# A nanobody against a Sulfuricurvum beta flower protein

The binder covers a surface of strands, loops and a short, acidic helix on the 4-fold beta flower domain-containing protein from Sulfuricurvum. All structures and outcomes here are computed from models of the complex, not measured.

Target sequence: MEPIFNRHGRTIGWLYNGVIYDRKNYCRAFIRDFNVFSYNAQHLGIIHKGVFFDKRGQRIAYMDEASYDPRLPIPEISPPPPIPSSAPQAPMNTVPSKTLRDSNHWSPLNWETFLYG

Starting nanobody: EVQLVESGGGLVQPGGSLRLSCAASGFPVNSRRVGWFRQAPGQEREFVALIGARSGSTDYEDSAKGRFTISRDNAKNTVYLQMNSLKPEDTGVYFCAAVKKFSTNRNDADYWGQGTQVTVSS

Here is the predicted structure of the unmutated complex.
């Protein structure tokens, strides 16, 4: 599992094999063609060059490799990740909405609100 | 030109230790996720350990936890795998790899080393 960081450089979850896990090791979302979906097939946002964006194109989280962007905080060294729990089967009928990316703003959403859609 | 060169493999008895080195050129080792993978004869290449890019956060496959340690030395541009308490099932060719930038799949590497043989037998 690889860590996901918030606007403060703190670990808020994990990415493993296209599945987004929260800190309690629950599968919350999955990635399909750079689009982030809930397991209820809601389009939550996108991932682009290691940065997660909400549906309004605002930054919500980022991966370690993205942290060389000076707009992003230096991330912490994450705690050891858990063993990935089994992911549910992703819904087949996922339709992305259009999402603006490349916002210079952080999302007003917290990570949990983002994951609920 | 990007190159990854593994060394430090060999023959060791069960319970023994080895230290693998992965010397990188053509990129700073802390600019990419770098991992160790192993392949036993007739089997698919499998993940062993990963070190993150900037943060240096680490992850391990289950059987390696507590026995193996991935680390790096940025001044030498080298990634290491310290392997302790080796078992016969650890036998295989160990590859160093740079994971494709921004890939969501840690097995998706665009650069691989040649591999170094590790054999654990009595």
């Amino acid at each position: 599992m690889e860590p996901i960081f918030n606007r403060h450089g703190r670990t808020i979850g994990w990415l493993y094999n296209g599945v987004i896990y929260d800190r309690k090791n629950y599968c919350r979302a999955f990635i399909r063609d750079f689009n982030v979906f809930s397991y209820n097939a809601q389009h939550l946002g996108i991932i682009h060059k290691g940065v997660f964006f909400d549906k309004r194109g605002q930054r919500i989280a980022y991966m370690d490799e993205a942290s060389y962007d000076p707009r992003l905080p230096i991330p912490e060294i994450s705690p050891p990740p858990p063993i990935p729990s089994s992911a549910p089967q992703a819904p087949m009928n996922t339709v992305p909405s259009k999402t603006l990316r490349d916002s210079n703003h952080w999302s007003p959403l917290n990570w949990e609100t983002f994951l609920y859609g | 030109e990007v190159q990854l060169v593994e060394s430090g493999g060999g023959l060791v008895q069960p319970g023994g230790s080895l230290r693998l080195s992965c010397a990188a050129s053509g990129f700073p080792v802390n600019s990419r996720r770098v991992g160790w993978f192993r392949q036993a004869p007739g089997q698919e290449r499998e993940f062993v350990a990963l070190i993150g890019a900037r943060s240096g956060s680490t992850d391990y496959e289950d059987s390696a936890k507590g026995r193996f340690t991935i680390s790096r030395d940025n001044a030498k541009n080298t990634v290491y795998l310290q392997m302790n308490s080796l078992k016969p099932e650890d036998t295989g060719v160990y590859f160093c790899a740079a994971v494709k930038k921004f890939s969501t799949n840690r097995n998706d590497a665009d650069y691989w080393g040649q591999g170094t043989q590790v054999t654990v037998s009595s």

Numbering runs sequentially along each chain, without an antibody scheme. The target helix spans Asp64 to Ser67 and is followed by Tyr68. In the binder's CDR1, Arg33 forms salt bridges with target Glu2 and Glu65. CDR2 lies against the helix and a proline-rich loop, while CDR3 reaches target Leu15, Tyr16, Lys49, Gly50 and Glu65. The starting design is the first running best.

## The helix and its surroundings

R54I, in CDR2, is predicted to weaken binding. The binder's Arg54 hydrogen-bonds to the backbone of target Ser67 and lies against Ser67, Tyr68 and Ile74. Isoleucine keeps only the Tyr68 contact and a main-chain hydrogen bond to Asp64, suggesting that a short, branched side chain cannot span this patch.

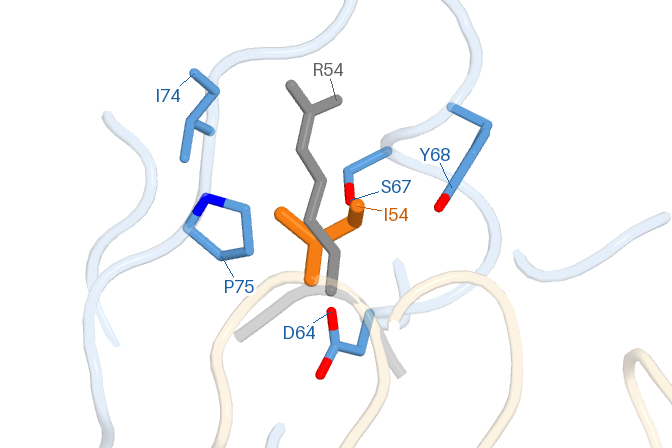
R54I beside target Asp64, Ser67, Tyr68 and Ile74, with the old side chain gray, the new one orange and target residues blue. In every panel, a dashed line is a polar contact in that particular model; the description keeps to bonds found in a majority of the models.

With F102Q, in CDR3, the modelled interface deteriorates sharply. The binder's Phe102 rests against target Lys49, Gly50 and Glu65, and its backbone hydrogen-bonds to Glu65. The mutant cannot be placed reliably on the target. A flexible, polar amide is probably a poor substitute for a flat ring against exposed backbone.

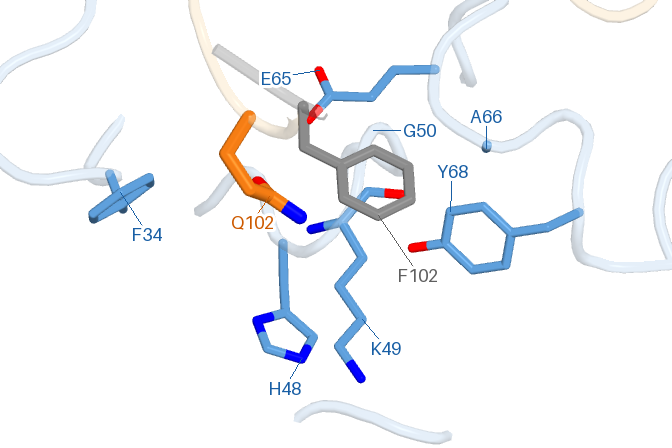
F102Q among target Phe34, Lys49, Gly50, Glu65 and Ala66.

The CDR3 mutant R106K is predicted to bind far more weakly. The binder's Arg106 lies against target Tyr16, and with lysine the model finds no dependable arrangement. Since the charge is conserved, the flat guanidinium group, which suits aromatic rings, may be what matters.

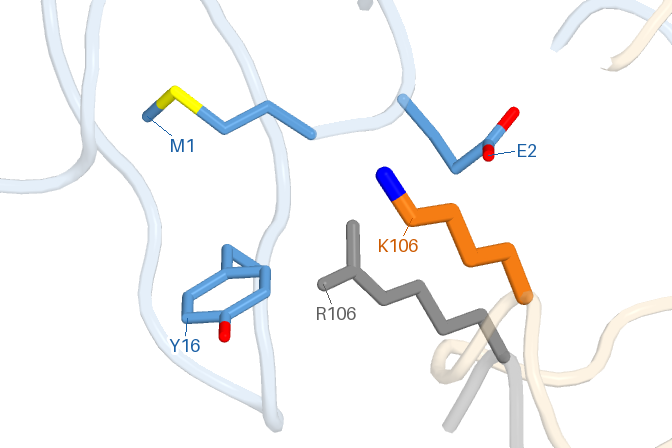
R106K near target Met1, Glu2 and Tyr16.

Combining F102V and R106L is also predicted to weaken binding greatly. Both new side chains are hydrophobic, yet the binder's placement becomes uncertain. Hydrophobicity alone appears insufficient to replace the ring near target Gly50 and the arginine at target Tyr16, although the two effects cannot be separated here.

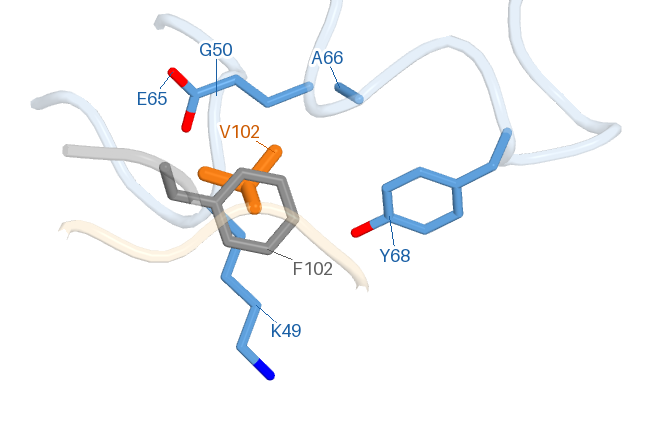
F102V with target Lys49, Gly50, Glu65, Ala66 and Tyr68.

When CDR2 takes G56N and D59W together, the modelled interface deteriorates severely. The binder's Gly56 only grazes target Asp64, while Asp59 hydrogen-bonds to the backbone of target Met1 and touches Met1 and Pro81. The mutant yields no trustworthy geometry. Lost glycine flexibility, a lost hydrogen bond or tryptophan's bulk could each be responsible.

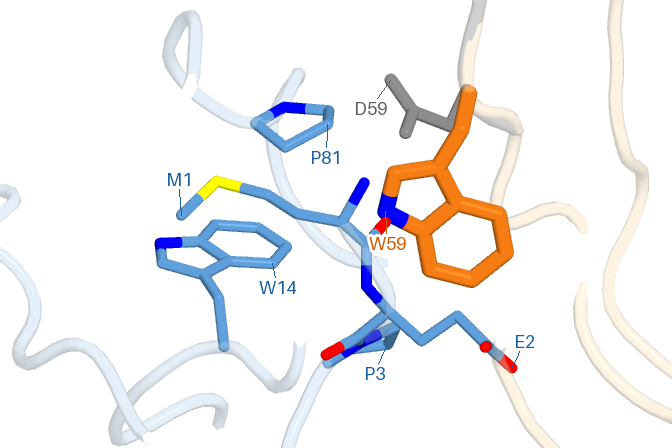
D59W, overlaid on the earlier design's pose, near target Met1, Glu2, Pro3, Trp14 and Pro81.

## Around target Tyr68, Asp64 and Glu65

S31R, in CDR1, is predicted to strengthen binding and becomes the running best. The binder's Ser31 scarcely reaches target Glu65 and Tyr68, whereas arginine settles against Tyr68. The longer side chain plausibly covers aromatic surface that serine leaves unused.

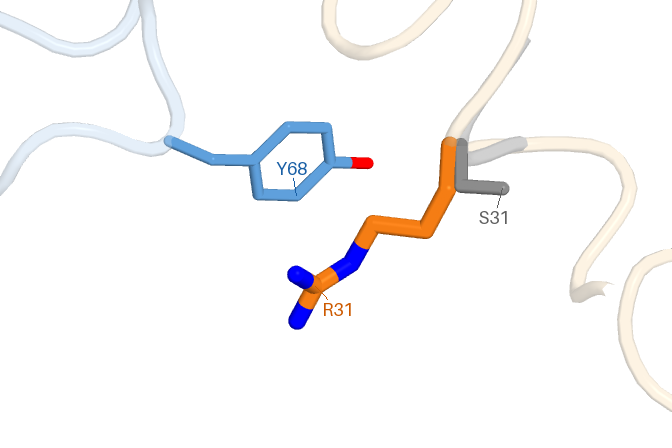
S31R beside target Tyr68.

R54I, now made alongside Arg31, is predicted to weaken binding greatly. Isoleucine touches target Ser67 and Tyr68 this time, but the hydrogen bond to the Ser67 backbone and the contact with Ile74 again disappear. Limited reach remains a likely cause, though the contacts do not explain the larger penalty.

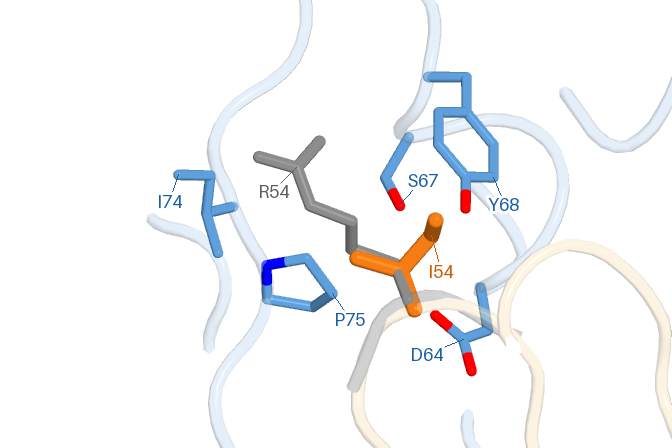
R54I with target Asp64, Ser67, Tyr68, Ile74 and Pro75.

S55T in CDR2 with K101H in CDR3 leaves predicted binding about the same, and neither is kept. Thr55 preserves serine's hydrogen bonds to target Asp64 and adds packing there. His101 hydrogen-bonds to target Glu65, which lysine only brushes. Elsewhere, the binder's Thr104 gains target Ile31 and Ile47, but contacts with target Ser78, Pro81 and Ile83 are lost, so gains and losses may cancel.

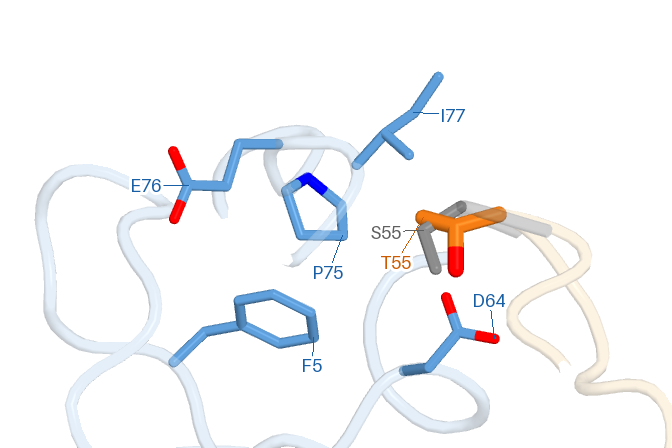
S55T near target Phe5, Asp64, Pro75, Glu76 and Ile77.

The mutant carrying R54I and S55V is predicted to bind more weakly. Both new side chains touch target Asp64, but valine lacks the hydroxyl that hydrogen-bonds to its carboxylate, and position 54 gives up target Ser67 and Ile74. The binder's Ser57 also loses its hydrogen bond to target Ser78. Why the pair costs less than R54I alone is unclear.

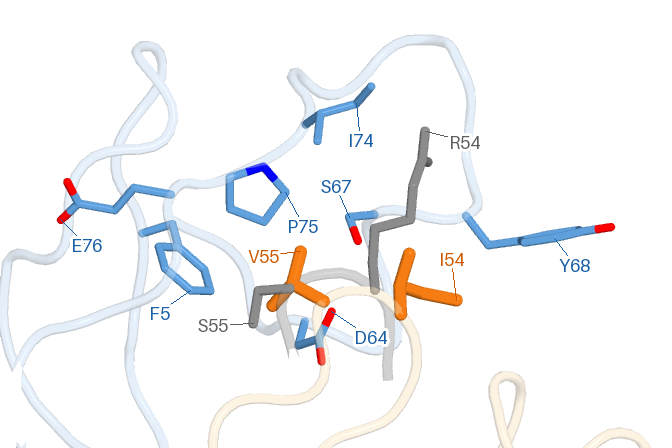
R54I and S55V against target Asp64, Ser67, Tyr68, Ile74 and Pro75.

With K101F, the modelled interface deteriorates. Phenylalanine presses against target Glu65, where lysine makes only marginal contact. The added contact puts a nonpolar ring beside a carboxylate and removes a complementary charge, which is probably a poor exchange.

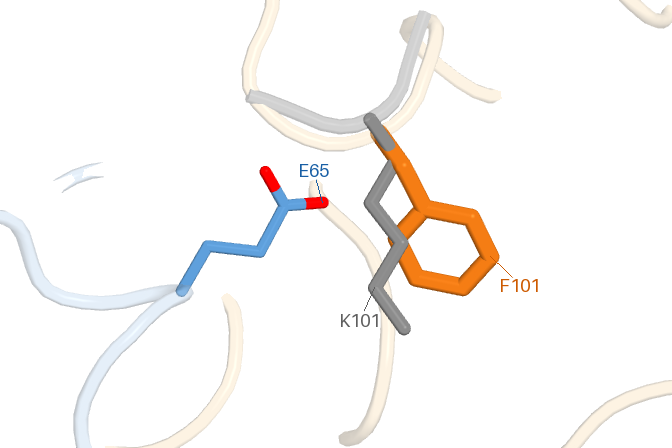
K101F beside target Glu65.

R54Y in CDR2 with T104V in CDR3 is predicted to strengthen binding, and both join Arg31 in the running best. Tyr54 loses the hydrogen bond to target Ser67 but spreads across Asp64, Ser67, Tyr68 and Pro75. Where Thr104 touches target Leu15, Val104 also meets Gly18, Ile31 and Ile47, with a hydrogen bond between its backbone and that of Gly18. Swapping a hydroxyl for a methyl should suit this hydrophobic patch, but this mutant cannot apportion the credit.

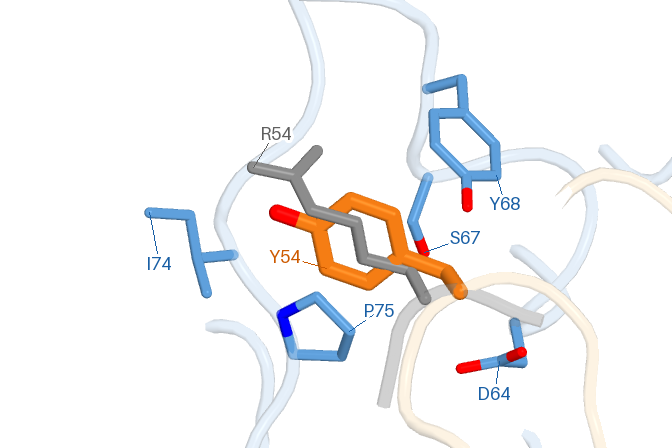
R54Y among target Asp64, Ser67, Tyr68, Ile74 and Pro75.

## CDR2 against target Asp64

The modelled interface improves with G52N, which is carried into the running best. The binder's Gly52 hardly meets target Asp64, whereas asparagine sits against it. The side chain seems to fill spare room at the start of the helix.

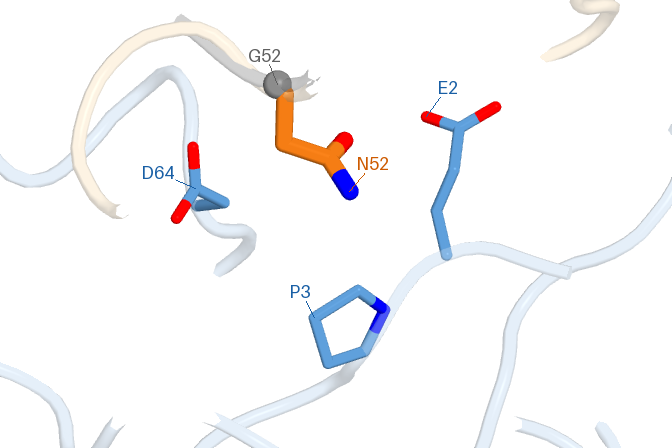
G52N near target Glu2, Pro3 and Asp64.

The reversion Y54R makes little difference to predicted binding, so Tyr54 stays. Arginine recovers its hydrogen bond to the backbone of target Ser67 and touches Tyr68 and Pro75. The binder's Ser57 regains its bond to target Ser78, while Ala53 loses its bond to target Tyr68. Either long side chain apparently serves, which points to T104V as the likelier source of the earlier gain, although Asn52 has since changed the background.

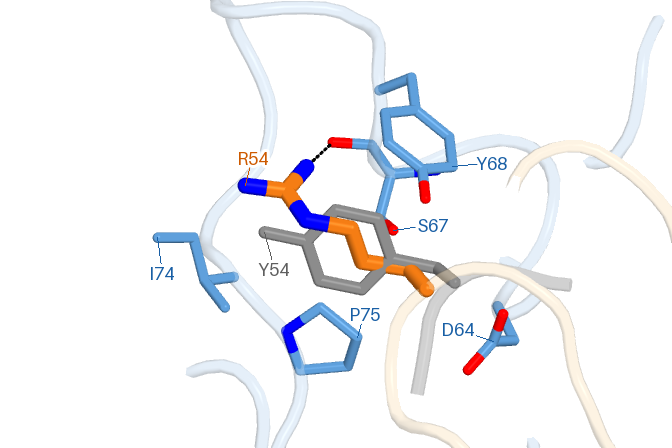
Y54R with target Asp64, Ser67, Tyr68, Ile74 and Pro75.

S55V on its own is predicted to weaken binding drastically. The binder's Ser55 hydrogen-bonds to target Asp64 through both backbone and side chain, and the valine mutant has no well-defined position on the target. Given that threonine is tolerated in an earlier pair, the hydroxyl looks important. The milder loss when valine accompanies R54I suggests that the cost depends on context.

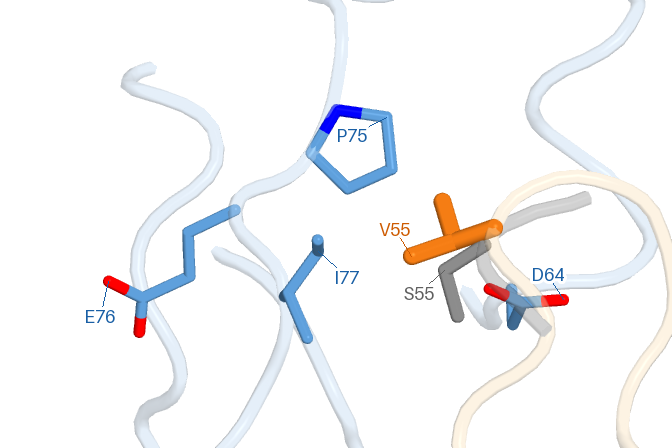
S55V, overlaid on the earlier design's pose, near target Asp64, Pro75, Glu76 and Ile77.

## CDR3 between the helix and the strands

The K101N mutant is predicted to bind much more weakly. The binder's Lys101 only skims target Glu65, and the mutant complex is too uncertain to read, so direct contacts do not explain the loss. Longer-range attraction to the acidic helix is one possibility, with histidine's hydrogen bond perhaps compensating in the earlier pair.

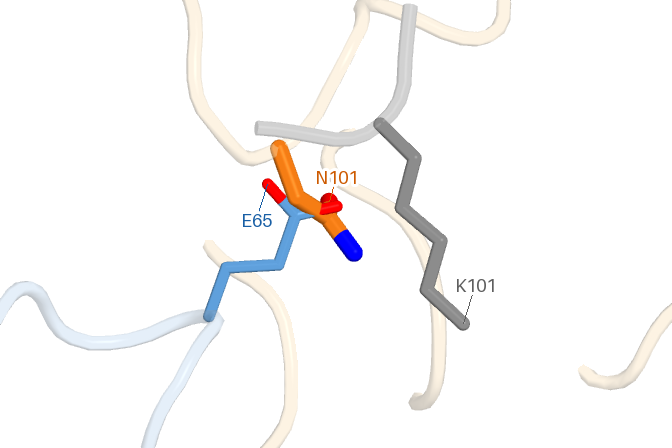
K101N, overlaid on the earlier design's pose, beside target Glu65.

With F102G, the modelled interface deteriorates steeply. In the running best, Phe102 touches target Ala66 as well as Lys49, Gly50 and Glu65. Glycine could in principle retain the backbone hydrogen bond to Glu65, yet no reliable complex emerges. As with glutamine, the missing ring is the likely cause.

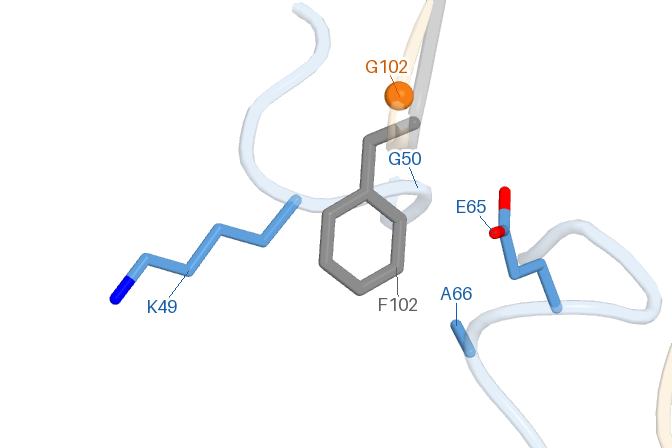
F102G, overlaid on the earlier design's pose, with target Lys49, Gly50, Glu65 and Ala66.

N105Y leaves the modelled interface about as good as before and is not retained. Tyrosine lies against target Asn17 and Gly18, whereas the binder's Asn105 just reaches Asn17. Extra contact with this polar loop appears to offer little.

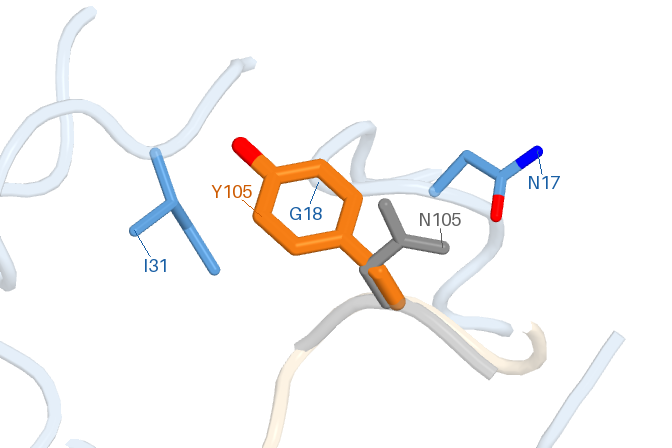
N105Y near target Asn17, Gly18 and Ile31.

The paired reversion N52G and V104T, in CDR2 and CDR3, is predicted to weaken binding. Gly52 largely gives up target Asp64. Thr104 keeps target Leu15, Ile31, Ile47 and the backbone hydrogen bond to Gly18, but loses its packing against Gly18. Elsewhere, a hydrogen bond to target Tyr68 and contacts with Pro81 and Ile83 disappear. Undoing G52N could account for the decline by itself, so valine's contribution remains an inference.

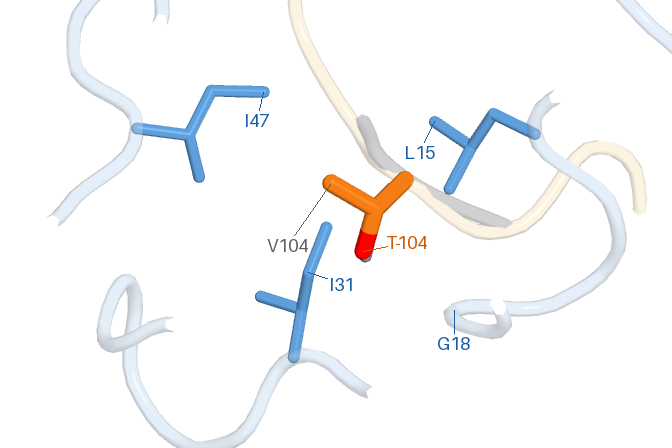
V104T among target Leu15, Gly18, Ile31 and Ile47.

## The whole interface

The best design overall carries S31R, G52N, R54Y and T104V. It is predicted to bind far more tightly than the starting nanobody, and its interface is modelled with confidence.

Final nanobody: EVQLVESGGGLVQPGGSLRLSCAASGFPVNRRRVGWFRQAPGQEREFVALINAYSGSTDYEDSAKGRFTISRDNAKNTVYLQMNSLKPEDTGVYFCAAVKKFSVNRNDADYWGQGTQVTVSS

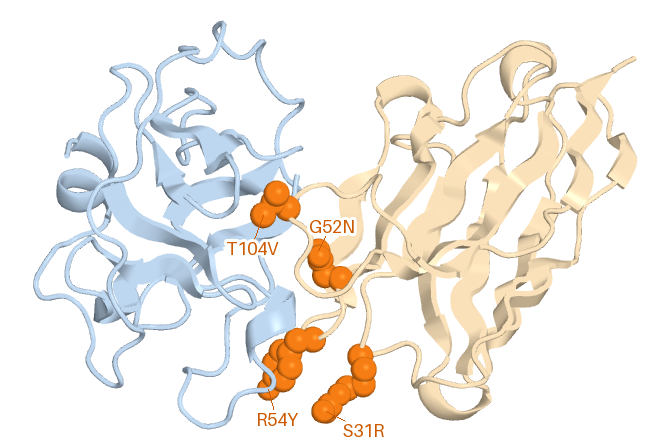
The final complex, with the target pale blue, the binder pale orange and side chains that differ from the start as orange spheres.

The predictions favor a binder that surrounds the target's acidic helix and covers the hydrophobic patch nearby. In CDR3, that means phenylalanine at 102 against target Lys49 and Gly50, arginine at 106 against Tyr16, lysine at 101 near Glu65, and probably valine at 104 among Leu15, Ile31 and Ile47. In CDR2, they favor asparagine at 52 and a small hydroxyl-bearing side chain at 55, both facing target Asp64, with arginine or tyrosine at 54 to reach from the helix to the proline-rich loop. In CDR1, arginine at 31 adds contact with target Tyr68, while the salt bridges of Arg33 persist but are untested.

The models argue against removing the ring at 102, exchanging Arg106 for lysine, placing isoleucine at 54 or valine at 55, and putting phenylalanine or asparagine at 101. They also disfavor G56N and D59W together. Added contact is not enough by itself: it appears to help when the side chain's reach and chemistry match the target surface beneath it.